Researcher: What surface does this minibinder cover on its target, an aldolase from Rhodobacterales?

Target sequence: MIHDPPLNAPNGAQVYVLRPRDTLRVDPVPIAQMVDALGEIGAEEAICLKLEDLTRHMRRICDFHNACDFEGLATRARSVVDLGDCIGLPLLAKVARDVVISVRNSDDMAVAATVARLTRIADVALFEVGNMQDQGA

Starting binder: SIEEALADLLIAAIEALAKRKKIKISDEIIRAARKFAIKNFSRGLPYGFRESLKEIVEAFLKKLGLKEEVGDNIDKIVNFLWQDLKDNDFVKD

Modeller: It covers a mostly helical patch, where the target's Met109, Ala110, Ala112 and Ala113 lie between acidic Asp107 and Asp108 and basic Lys94, Arg117 and Arg120. The binder's first and fourth helices rest there, while its loops reach the target's N-terminal stretch. All structures and binding outcomes here are computed estimates, not measurements. Each variant is compared with the parent, the best design so far.

Researcher: Binder Ala12, in the first helix, sits against target Ala112. Would A12F be a gain or a loss for binding?

Modeller: A large predicted loss. The variant has no reliable placement on the target, so its contacts are unknown. The helices probably lie too close here to admit a phenyl ring.

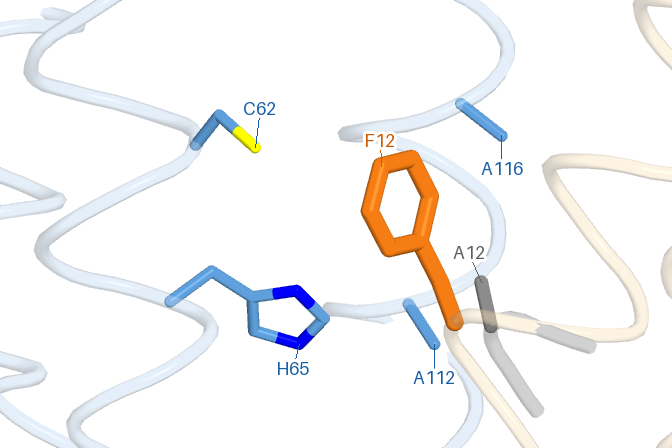
A12F near target Cys62, His65, Ala112 and Ala116, with the old side chain gray, the new one orange and target residues blue. Each close-up shows one of several predicted models, with close polar atoms joined by dashes; the description keeps to bonds found in a majority of the models.

Researcher: Binder Ala16 and Ile77, in the first and fourth helices, both touch target Met109. Suppose A16L and I77A are introduced together. What happens?

Modeller: Predicted binding weakens sharply, and no dependable complex emerges. Leucine may crowd the methionine, or alanine may leave a gap beside it, but the effects cannot be separated.

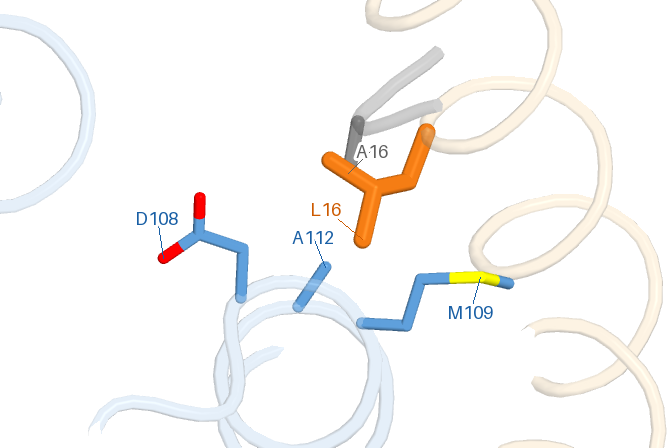
A16L beside target Asp108, Met109 and Ala112.

Researcher: Phe49, in a binder loop, has no stable contact with the target. Is the binder worse than the parent after F49S?

Modeller: Yes, it is predicted to bind far worse, and its position becomes uncertain. Interface contacts don't explain this, though the ring might support the binder's own fold.

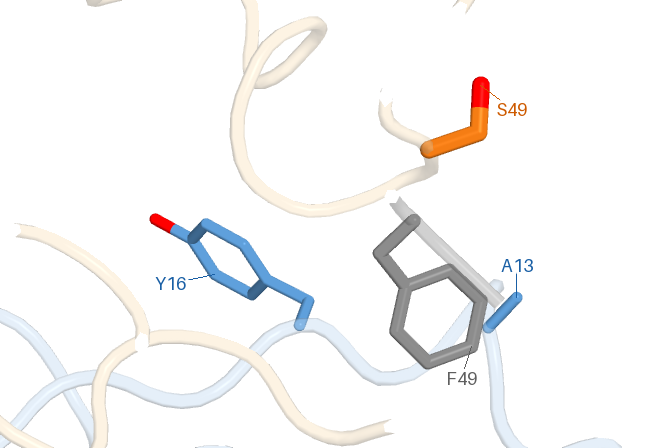
F49S with the target's Ala13 and Tyr16.

Researcher: Binder Ala13, in the first helix, only grazes target Met109 and Ala112. Should A13Y be considered a gain-of-binding variant?

Modeller: No, computed binding falls steeply, with no convincing fit to the target. Whatever room surrounds the alanine is probably too small for tyrosine.

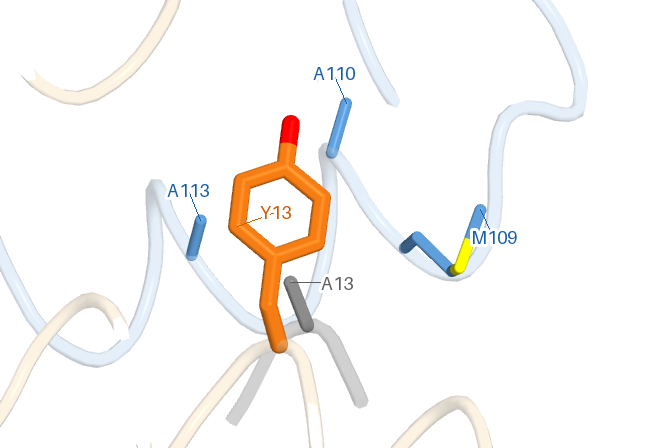
A13Y near target Met109, Ala110 and Ala113.

Researcher: Binder Ala12 meets target Ala112, while Asp87 in the fourth helix touches target Leu91 and forms salt bridges with Lys94 and Arg117. I only have budget for improvements. Does A12G with D87E qualify?

Modeller: It doesn't; predicted binding drops a long way, and the complex is unresolved. Glycine removes a packing methyl group and can loosen a helix, while glutamate's extra length could misplace the charge. Either could be responsible.

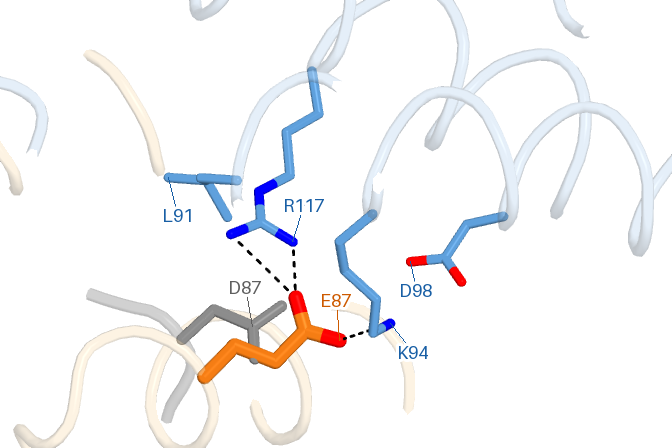
D87E among target Leu91, Lys94, Asp98 and Arg117.

Researcher: Binder Asn73, in the fourth helix, lies against target Met109. Is N73L a gain or a loss?

Modeller: A heavy loss in the prediction. Leucine seems a natural neighbour for methionine, and without a trustworthy structure the cause stays open. Asparagine's shape or polarity may matter here.

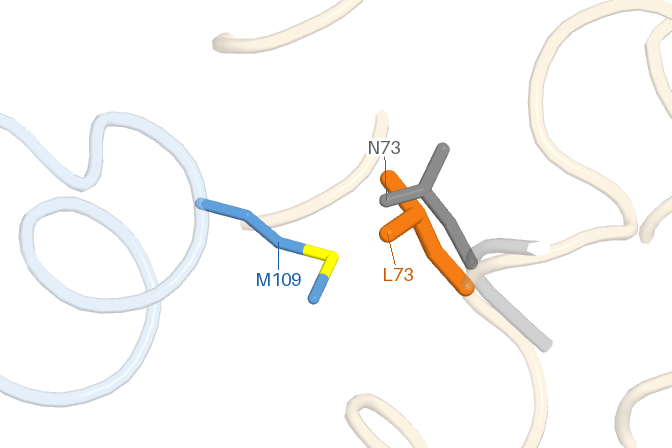
N73L next to target Met109.

Researcher: Suppose A12Q replaces the binder alanine facing target Ala112. What happens to binding?

Modeller: It is expected to weaken greatly, with no well-defined docking. Both glutamine and phenylalanine lose here despite their different chemistry, which suggests a limit on size.

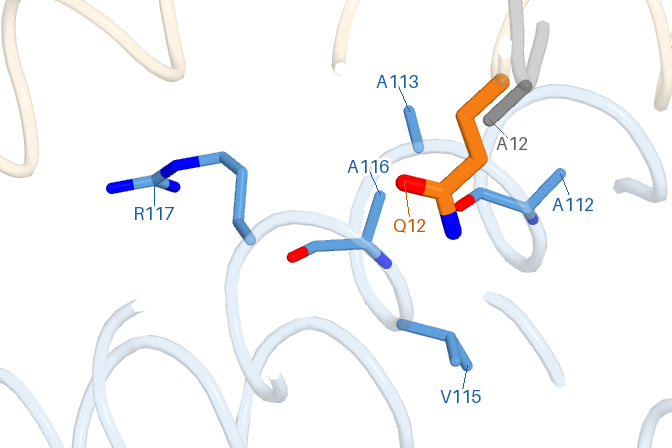
A12Q laid onto the parent's pose, with target Ala112, Ala113, Val115, Ala116 and Arg117.

Researcher: Binder Arg20, in the first helix, forms a salt bridge with target Asp108. Does R20K make a worse binder than the parent?

Modeller: Yes, modelled binding is worse, and the arrangement is too uncertain to read. Lysine keeps the charge, so arginine's reach or its broad hydrogen-bonding tip probably counts.

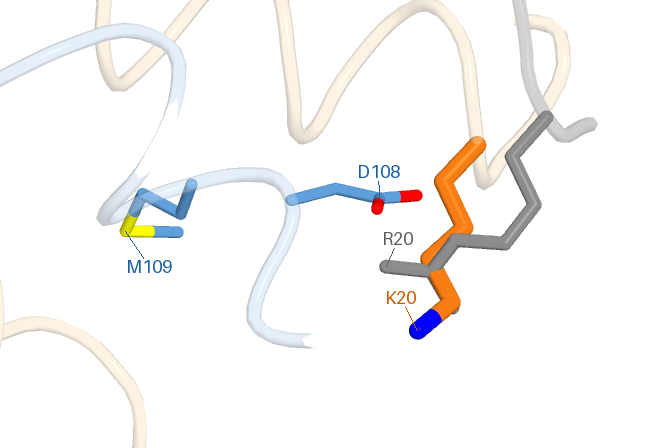
R20K beside target Asp108 and Met109.

Researcher: Leu17, in the same binder helix, contacts target Met109. Does L17Q count as a gain of binding?

Modeller: No, it loses predicted binding and has no settled position on the target. A polar amide is probably a poorer cover for methionine than leucine is.

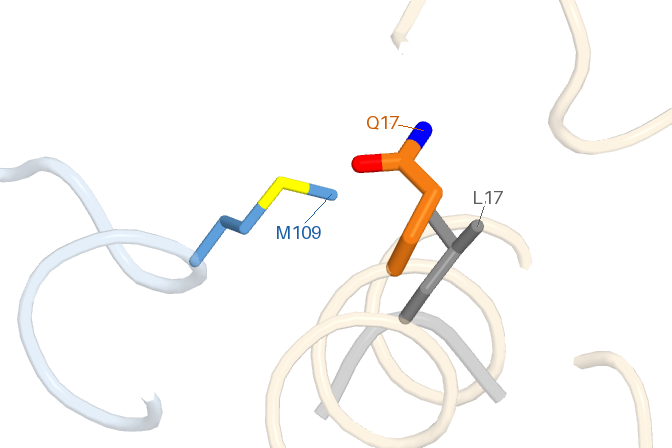
L17Q next to target Met109.

Researcher: Binder Phe80, in the fourth helix, covers target Met109, Ala110 and Ala113. Does F80L earn a place in my budget?

Modeller: It does; predicted binding goes up, and this becomes the parent. Leu80 keeps both alanine contacts but leaves Met109. The binder shifts, so its Ala13, Arg20 and Lys76 now press against target Met109, Asp108 and Asp107 respectively, while its Val91 leaves target Val15. The smaller side chain may let the helices settle closer.

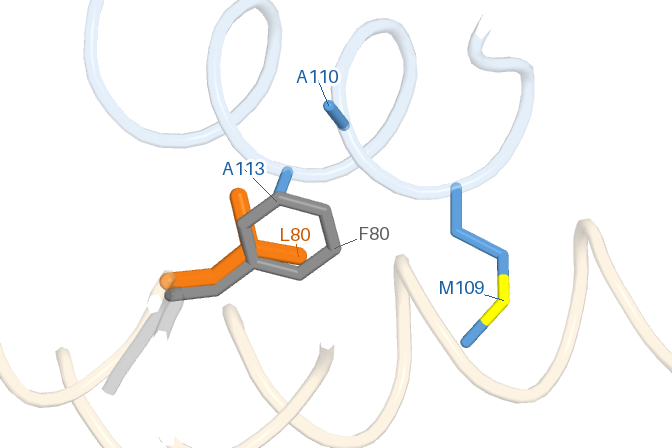
F80L over target Met109, Ala110 and Ala113.

Researcher: Binder Asp84, a turn further along, rests against target Arg117 and pairs with its charge. Would D84E be a gain or a loss?

Modeller: A predicted gain, carried forward with F80L. Glu84 keeps both interactions, and its longer arm may reach the arginine more comfortably. Binder Asp87 now also leans on Arg117. Not everything looks helpful: binder Arg34 approaches the like-charged target Arg120, binder Asp89 loses a salt bridge to target Arg25, and binder Phe90 leaves target Leu18.

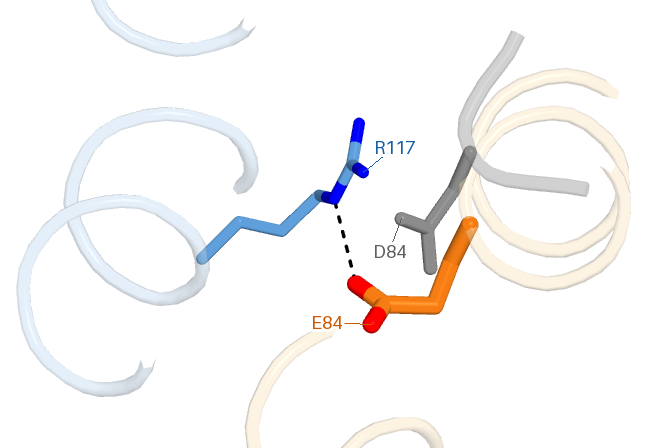
D84E facing target Arg117.

Researcher: Binder Arg20 touches and bridges to target Asp108, and binder Phe90, in a loop, lies on target Val17 and Pro20. What if R20E and F90Y are introduced?

Modeller: Binding is predicted to weaken severely. Glu20 holds no lasting target contact, while Tyr90 hydrogen-bonds to the backbone of target Arg19. Reversing the charge near Asp108 is the likelier cause, given R20K, but neither mutation is isolated.

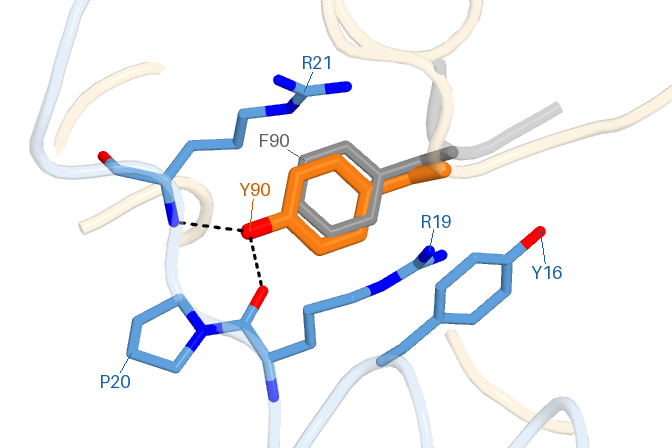
F90Y with the parent laid onto the new pose, near target Tyr16, Arg19, Pro20 and Arg21.

Researcher: In the binder's first helix, Leu9 touches target Ala113 and Arg117, and Ala13 touches target Met109. Is the binder worse after L9V with A13V?

Modeller: No, it is predicted to bind better, and both mutations join the parent. Val9 keeps only Ala113, while Val13 spans Met109 and Ala113. As the binder moves, its Lys19 hydrogen-bonds to the backbone of target Asn66 and touches Cys68, and its Leu80 reaches Met109. Binder Arg20, Lys76 and Asp87 lose packing against target Asp108, Asp107 and Lys94 but keep their salt bridges. Redistributing bulk along the helix may improve the fit, though neither valine can take the credit alone.

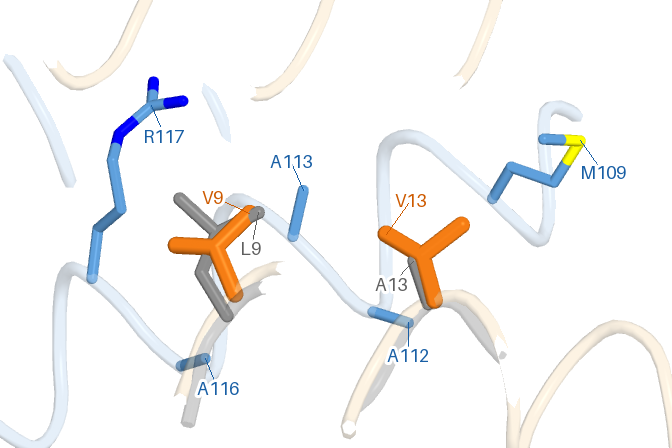
L9V and A13V opposite target Met109, Ala112, Ala113, Ala116 and Arg117.

Researcher: Binder Gln83, in the fourth helix, lies against target Arg117. Is Q83E a gain-of-binding variant?

Modeller: No, computed binding declines. Glu83 only brushes Arg117, the binder shifts, and its Lys19 loses the hydrogen bond to target Asn66. Binder Glu84 and Asp87 already pair with that arginine, so another acid may just crowd negative charges together.

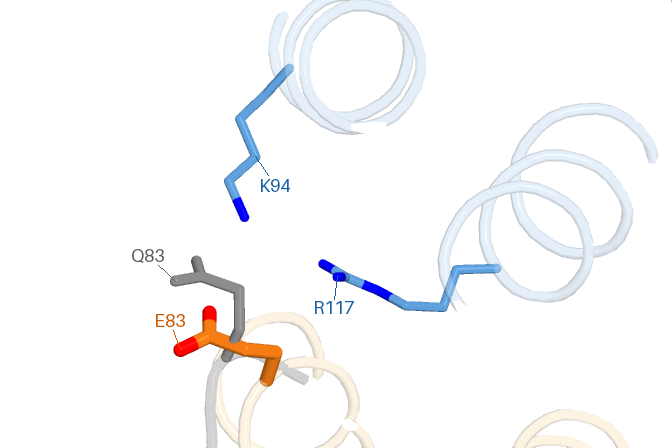
Q83E near target Lys94 and Arg117.

Researcher: Binder Asp87 bridges to target Lys94 and Arg117 but sits near the target's acidic Asp98. Does D87T qualify for my budget?

Modeller: It doesn't; predicted binding is about flat, so the parent stays. The binder repositions, and Thr87 rests against Arg117 without the salt bridges. That packing and relief from repulsion by Asp98 may offset their loss.

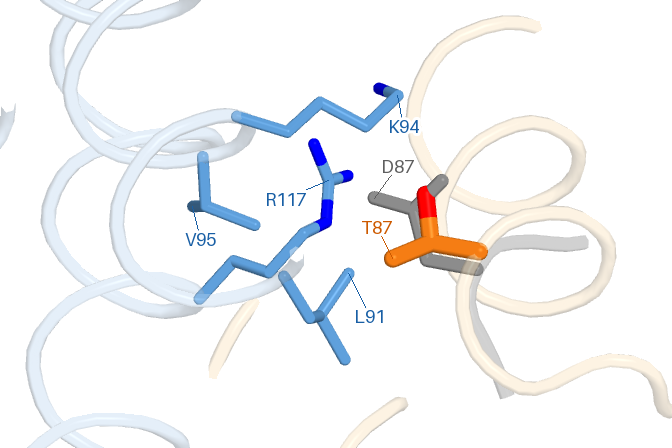
D87T among target Leu91, Lys94, Val95 and Arg117.

Researcher: Binder Ser52, in the third helix, makes no consistent target contact, and Gln83 touches target Arg117. Would S52N with Q83E be a gain or a loss?

Modeller: A predicted loss. Asn52 finds no steady partner, and Glu83 hardly reaches Arg117. In the shifted complex, binder Phe90 meets target Leu18, but binder Lys19 again loses its hydrogen bond. This resembles Q83E alone, which probably explains the result.

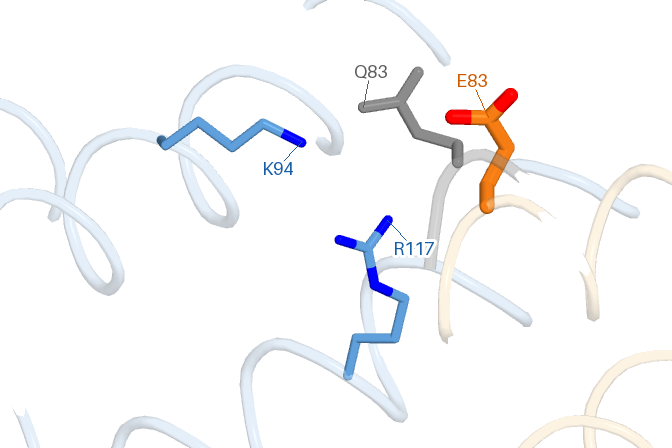
Q83E in the variant also carrying S52N, with target Lys94 and Arg117.

Researcher: Binder Val9 touches target Ala113, and Glu84 lies against target Arg117 in a salt bridge. Suppose V9M and E84Q are introduced. What happens?

Modeller: Binding is expected to weaken. The binder shifts, with Met9 still on Ala113 and Gln84 still against Arg117, now through a hydrogen bond. Losing the charge pair is a plausible cause, but methionine's bulk could also contribute.

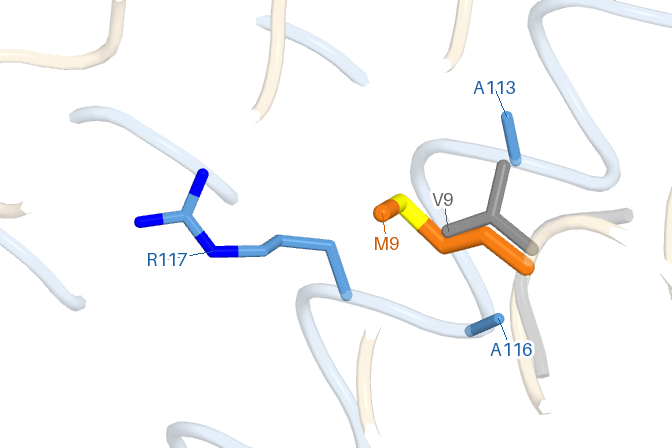
V9M near target Ala113, Ala116 and Arg117.

Researcher: Which design is best overall?

Modeller: The one carrying L9V, A13V, F80L and D84E. It is predicted to bind far better than the start, and its interface is modelled with confidence.

Final binder: SIEEALADVLIAVIEALAKRKKIKISDEIIRAARKFAIKNFSRGLPYGFRESLKEIVEAFLKKLGLKEEVGDNIDKIVNLLWQELKDNDFVKD

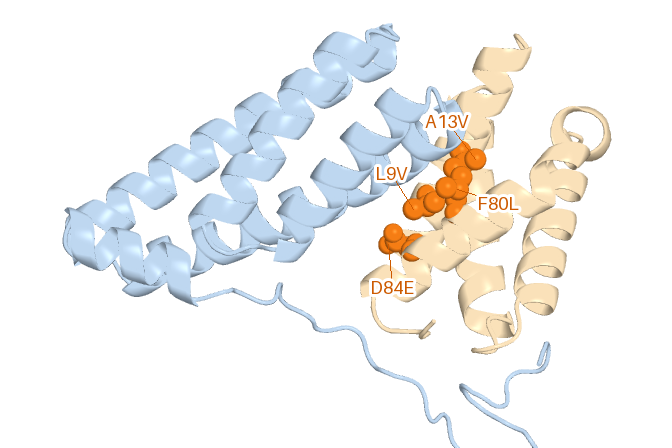
The final complex, with the target pale blue, the binder pale orange and side chains that differ from the start as orange spheres.

Researcher: What does this target want from a binder?

Modeller: The predictions favor compact nonpolar side chains over the target's alanine patch: binder Ala12 against Ala112, Leu80 over Ala110 and Ala113, and Val9 and Val13, supported only as a pair, at Ala113. Target Met109 is surrounded by binder Val13, Leu17, Ile77 and Leu80, along with Lys76 and Asn73, which does better than leucine at its position.

Around that core, they favor binder Arg20 opposite target Asp108, and Glu84 with a neutral Gln83 at target Arg117. Binder Lys76 pairs with target Asp107 and Lys19 reaches the backbone of target Asn66, though neither lysine is varied. Position 87 accepts aspartate or threonine.

In the binder, the predictions argue against larger side chains at 12, tyrosine at 13, a polar amide at 17, replacing Arg20, and an acid at 83. They also favor keeping Phe49, even though it has no steady contact with the target.